Shaping a two-helix minibinder against RuvX

A tyrosine at the very end of the target chain offered an aromatic landmark at one edge of the binding site. The rest of the site combined a largely hydrophobic stretch of loop and strand with helices bearing both nonpolar and charged side chains. The target was the Holliday junction resolvase RuvX from Chlamydiifrater, and the binder was a 63-residue minibinder.

Target sequence: MDESQRSFLCLDYGKKRVGVAVAMPPLYVVLPLGNIETKRSMEDTAKEVLSLVEARNITCVVIGNPLHLKGGDSLGSNEVALFRDVLEKVLGFSPILWDERLSSAEADRMLREKEMNRKQRAKQVDSVAASLILSSFLASNGYSVY

Starting binder: NQFGEAWDAYFGSIEAVLKQYEEDEEYTAEDLESDLSLILKMMTLLAKSFYRYVKKEYIEENQ

Structure prediction before any mutation:
């Protein structure tokens, strides 16, 4: 498998909405792409993710794994793990759960924690939150060339 | 290019949250400040990435 062909989709999975961001070769600039409305069934939500994966030839899916926090639009880590399992069956490959606490940038972690404690987030910011998660993942895994 | 697309998305997000603050009484000043802080963080990261790109592609390549 040619590692230079990797394309990333990041999901910020929430109760009402899923924030979406991508990073594509050659530059891997993180691009917010808006959101998907979370469906009643995880399978229906996963099918919408599959449509994005196919449309953009995504080879790697990252799902933000929330901090141990209560309240707001964030789901708990158990629900995110269940969604990862459902999505894996739909995609045919395993999404990566990325724990934002593993970020090397303390300031990034503090901003993410502040955002997760907030009860209301504008719809248009969902993709920006996903972008922060993806940026952290790429930097930590050596994909951030610029 | 990819930098231009990302800039447009973040500026669009700023416009959208300002509009929501004007139109949605349940969207508070604290909500706006939190959302703007996140957008500005991402724009800062993008600007740093762009500077490194320019440095590599236009400055260091000529040495």

All structures and binding outcomes described here were predicted by computation, and none was measured in an experiment. Each round applied one or two swaps to the best design so far, and they were carried forward only if the variant came out ahead.

1. The swap A16K replaced an alanine in the binder's first helix that lay against target Q124. The variant came out about level with the starting design in the prediction. Lysine touched the same glutamine and found no new partner, so its length and charge apparently added little.

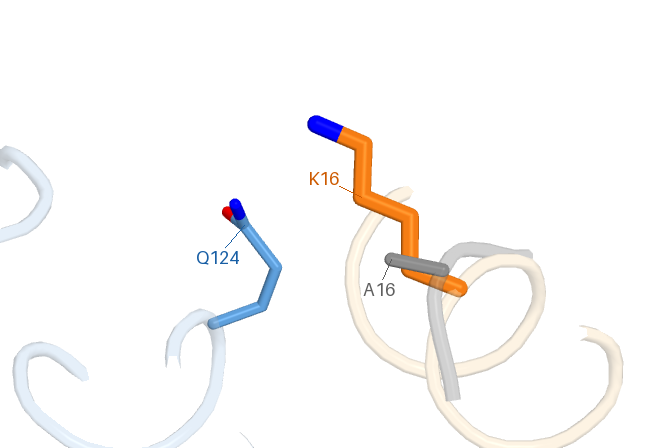
A16K beside target Q124, with the old side chain in gray, the new one in orange and the target in blue. Only one of the repeated predictions is pictured each time, with dashes for its possible hydrogen bonds; the description keeps to bonds found in a majority of the models.

2. In the binder's second helix, I39F changed an isoleucine that rested on target V128. The prediction put this variant behind. Phenylalanine reached target V125 as well as V128, but binder L38 lost its contacts with target V128 and A129. The larger ring probably gained its place at its neighbor's expense.

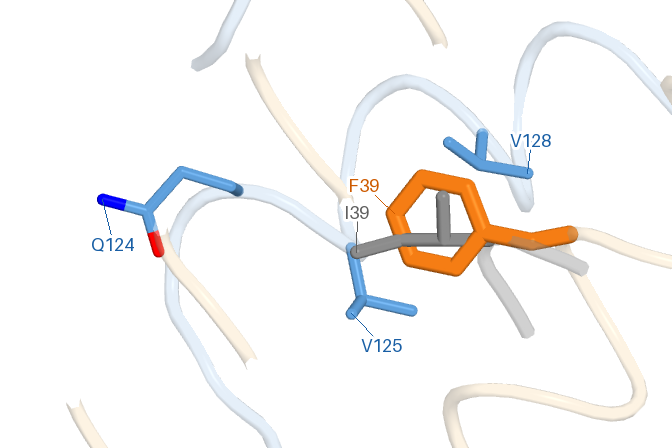
I39F with target Q124, V125 and V128.

3. D24V altered an aspartate in the binder's connecting loop that only grazed target Q120. It came out far behind in the prediction, and the binder could not be placed reliably on the target. So faint a contact does not explain the drop; perhaps the branched valine disfavored the turn that positioned the helices.

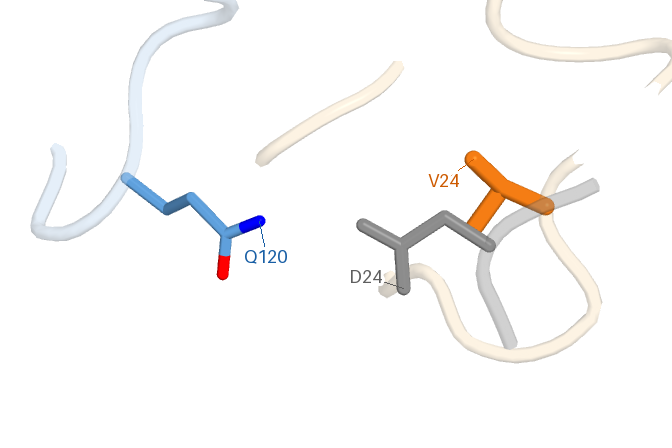
D24V laid onto the earlier design's pose, near target Q120.

4. Near the start of the first helix, F3T exchanged a phenylalanine that sat against target L27 and V29. This design fell behind in the prediction. Threonine scarcely reached V29, and binder Q2 lost its contact with target L27 and its hydrogen bonds to the backbone of target Y28 and V29. The ring likely both covered this hydrophobic patch and steadied the glutamine beside it.

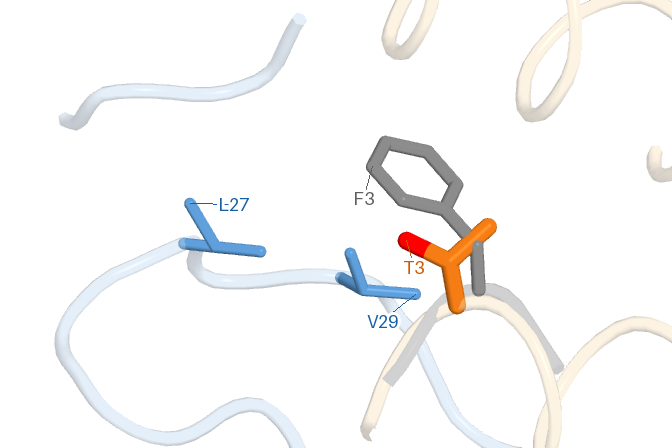
F3T with target L27 and V29.

5. This round paired M42Y and Y53F in the second helix, where methionine had touched target V128, S131 and L132, and tyrosine had touched target L27 and Y146. The pair finished roughly even in the prediction. Binder F53 kept the same partners, while Y42 hydrogen-bonded to the backbone of target V30 and met P32, V128 and S131. Other contacts formed too, but binder Y10 left target P32 and V128, and binder L38 left V128, so gains and losses may have canceled.

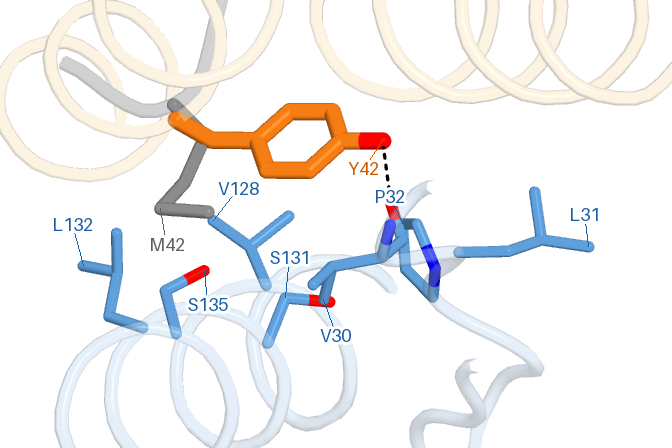
M42Y among target V30, P32, V128, S131 and L132.

6. D31E lengthened an acidic side chain early in the second helix, next to target Q120. The prediction was essentially unchanged. Glutamate met the same glutamine, suggesting that the extra length was tolerated but unused.

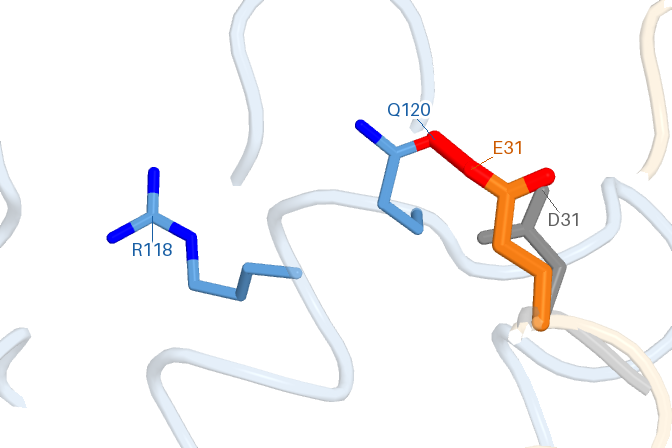
D31E with target R118 and Q120.

7. D35V replaced a second-helix aspartate that formed a salt bridge with target R118, hydrogen-bonded to the backbone of A122 and touched V125, while lying near the like-charged E115. The variant came out behind in the prediction. Valine kept only the V125 contact; binder Q20 and Y27 also lost target A122, and binder A16 lost target Q124. A side chain unable to hydrogen-bond probably let this end of the interface loosen.

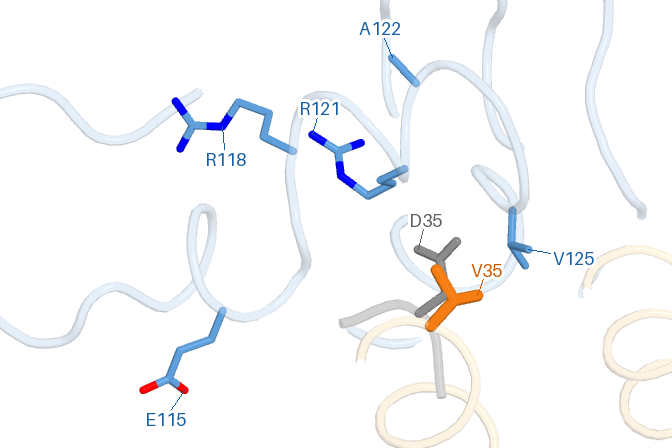
D35V with target E115, R118, A122 and V125.

8. M42L and L46W came together in the second helix, where methionine lay on target V128, S131 and L132 and leucine just brushed target V29. The prediction placed them about level with the best design so far, still the starting sequence. Binder L42 kept methionine's partners, and W46 made little more of V29 despite its size. Hydrogen bonds appeared elsewhere, possibly offset by binder Y10 and L38 both losing target V128.

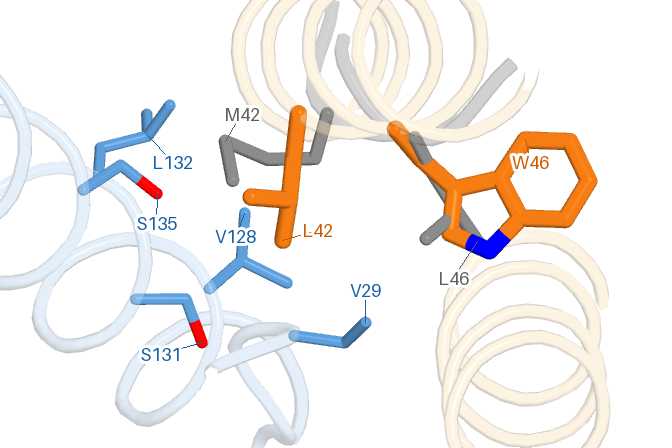
M42L and L46W with target V29, V128, S131 and L132.

9. F11I in the first helix and E30D in the second changed residues that had no lasting contact with the target. Together they came out ahead in the prediction, and both were kept. Neither new residue engaged the target steadily, but binder S13 and D31 gained hydrogen bonds to the backbone of target Q124 and Q120, respectively, while binder Q2 lost those to target M24, P25 and Y28. The helices may have settled differently, though the contacts give no clear cause and neither swap can be credited alone.

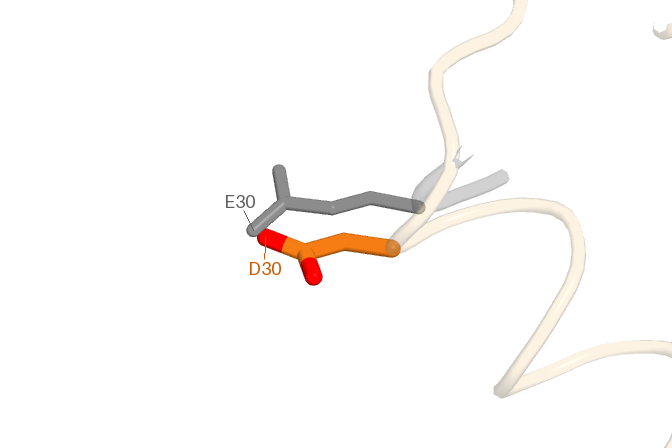
E30D, with no target residue near enough to be drawn.

10. L38I and K41V both fell in the second helix. Leucine had touched target V128, A129 and L132, while lysine had formed a salt bridge with target D108 and lain along L111 and L132. In the prediction, the pair landed behind the best design so far. Binder I38 met target K114 and V128, binder V41 met only M110, and binder D35 lost its salt bridge to target R118. Both β-branched residues missed target L132, a plausible cost that could not be divided between them.

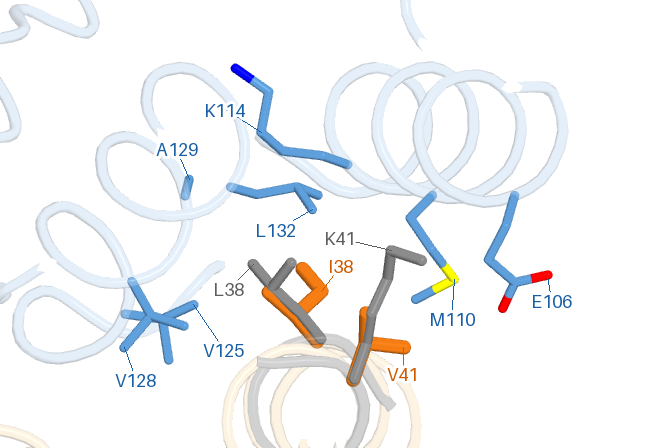
L38I and K41V with target M110, K114, V128, A129 and L132.

11. K41D reversed the charge of that same lysine, the partner of target D108, L111 and L132. It came out neither clearly ahead nor behind in the prediction. Aspartate merely skimmed target M110 and K114, while binder D30 and D35 picked up target N117 and R121, respectively. Either the lysine's salt bridge was worth little or these new contacts compensated.

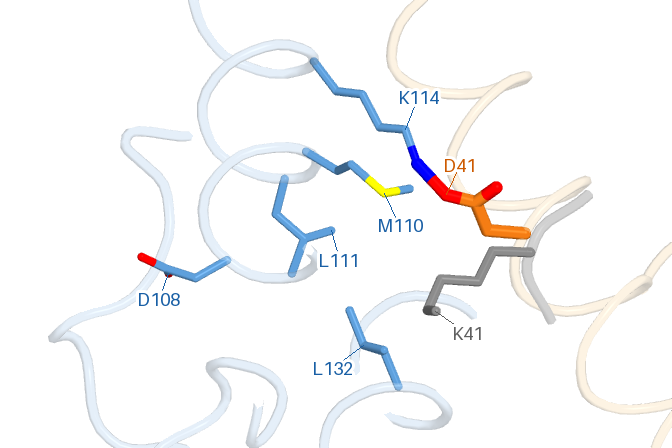
K41D with target D108, M110, L111, K114 and L132.

12. F3G and D35K changed the phenylalanine then resting on target V29 and the aspartate that engaged target R118, A122 and V125. The prediction left this variant far behind, with no dependable bound arrangement. Glycine removed a hydrophobic side chain and lysine may have repelled target R118, so separate anchors probably suffered at once, in unknown proportions.

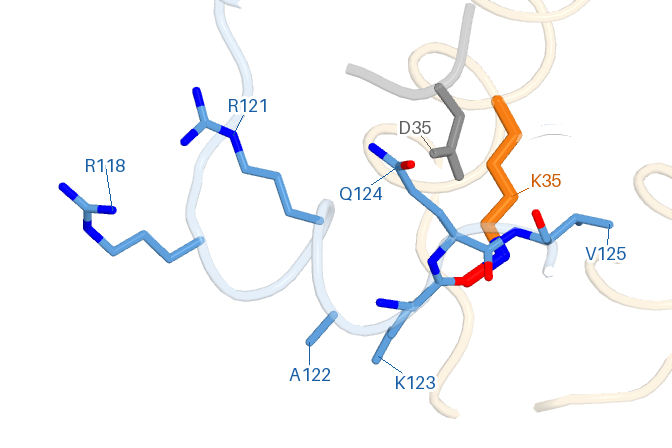
D35K with target R118, R121, A122 and V125.

13. K41Y put an aromatic ring in place of the lysine beside target D108, L111 and L132. This swap came out ahead in the prediction and was carried forward. Tyrosine lay against target E106, M110 and L132, and binder Q2 gained hydrogen bonds to the backbone of target M24 and V29. Broad contact with methionine and leucine seemingly outweighed the lost polar interactions, which included the salt bridges to target D108 and R118.

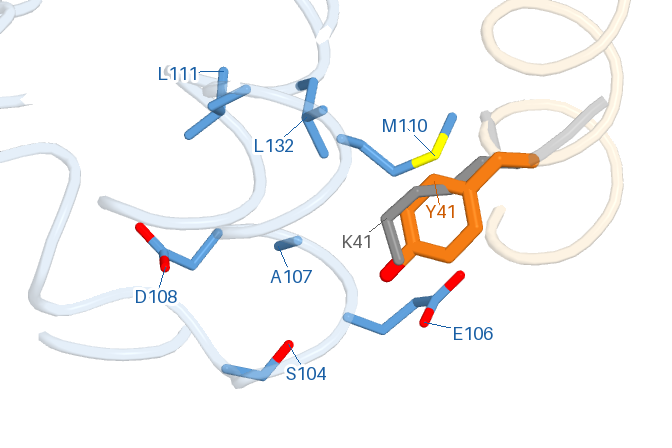
K41Y with target E106, D108, M110, L111 and L132.

14. A16K and Y41R replaced the alanine facing target Q124 and the tyrosine on target E106, M110 and L132. The combination dropped behind in the prediction. Binder K16 still touched Q124, but R41 retained only L132, and binder L38 lost target M110. Since A16K alone had made little difference in an earlier design, losing the ring was the likelier cause.

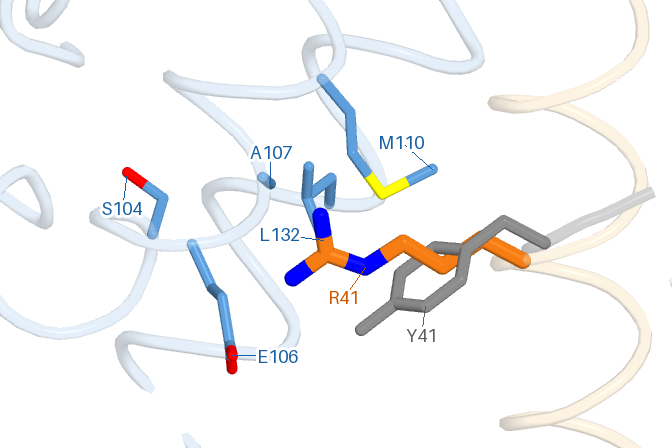
Y41R with target E106, M110 and L132.

15. S13I changed a first-helix serine that was by then only lightly touching target Q124 and V128. The prediction put it ahead, and it joined the best design so far. Isoleucine settled against target P32, Q124 and V128, probably filling a mostly nonpolar gap between the target's strand and helix.

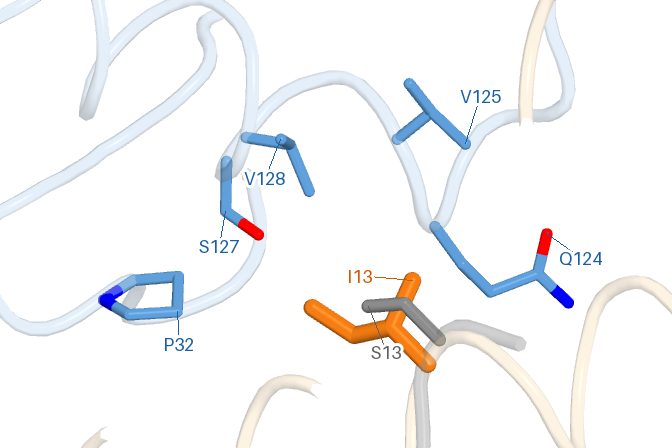
S13I with target P32, Q124 and V128.

16. Late in the second helix, R52K exchanged an arginine that hydrogen-bonded to the backbone of target Y146, the terminal tyrosine. The variant came out about even in the prediction and was not kept. Lysine leaned on Y146 without that bond, apparently a fair trade.

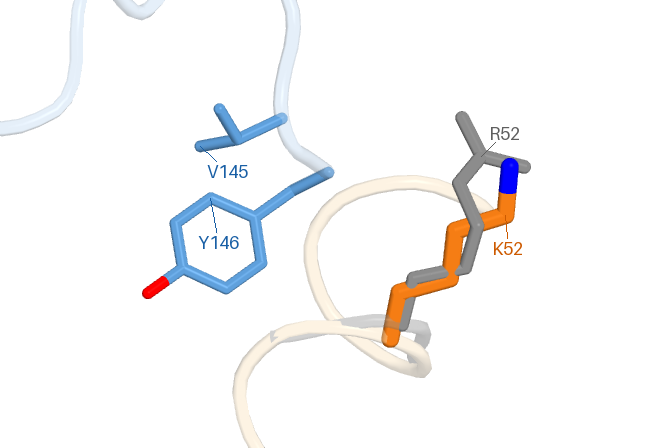
R52K with target V145 and Y146.

The best design overall came from round 15 and carried F11I, S13I, E30D and K41Y. It came out far ahead of the start in the prediction, with a confidently modelled interface.

Final binder: NQFGEAWDAYIGIIEAVLKQYEEDEEYTADDLESDLSLILYMMTLLAKSFYRYVKKEYIEENQ

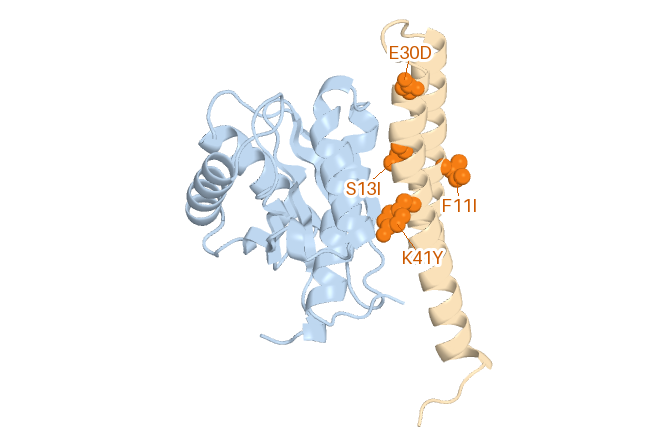
The final complex, with the target in pale blue, the binder in pale orange and the side chains that differ from the start as orange spheres.

For this target, the predictions favored nonpolar coverage of P32, M110, V128 and L132, supplied by binder Y10, I13, L38, I39, Y41 and M42. The clearest gains came from a branched hydrophobic residue at binder position 13 and an aromatic ring at 41, while I11 and D30 helped as a pair for uncertain reasons. Around that core, the predictions favored a large hydrophobic side chain at position 3, beside the backbone hydrogen bonds made by binder Q2, and an aspartate at 35 to bond with the backbone of target A122. Binder S49, R52, Y53 and K56 surrounded target Y146, with conservative swaps tolerated at 52 and 53.

The changes to avoid, by these predictions, were a bulky ring at binder position 39, threonine at 3, valine at 35 or in the loop at 24, and the pairs L38I with K41V and F3G with D35K. Charge at position 41 was less useful than a ring that covered the target's nonpolar surface.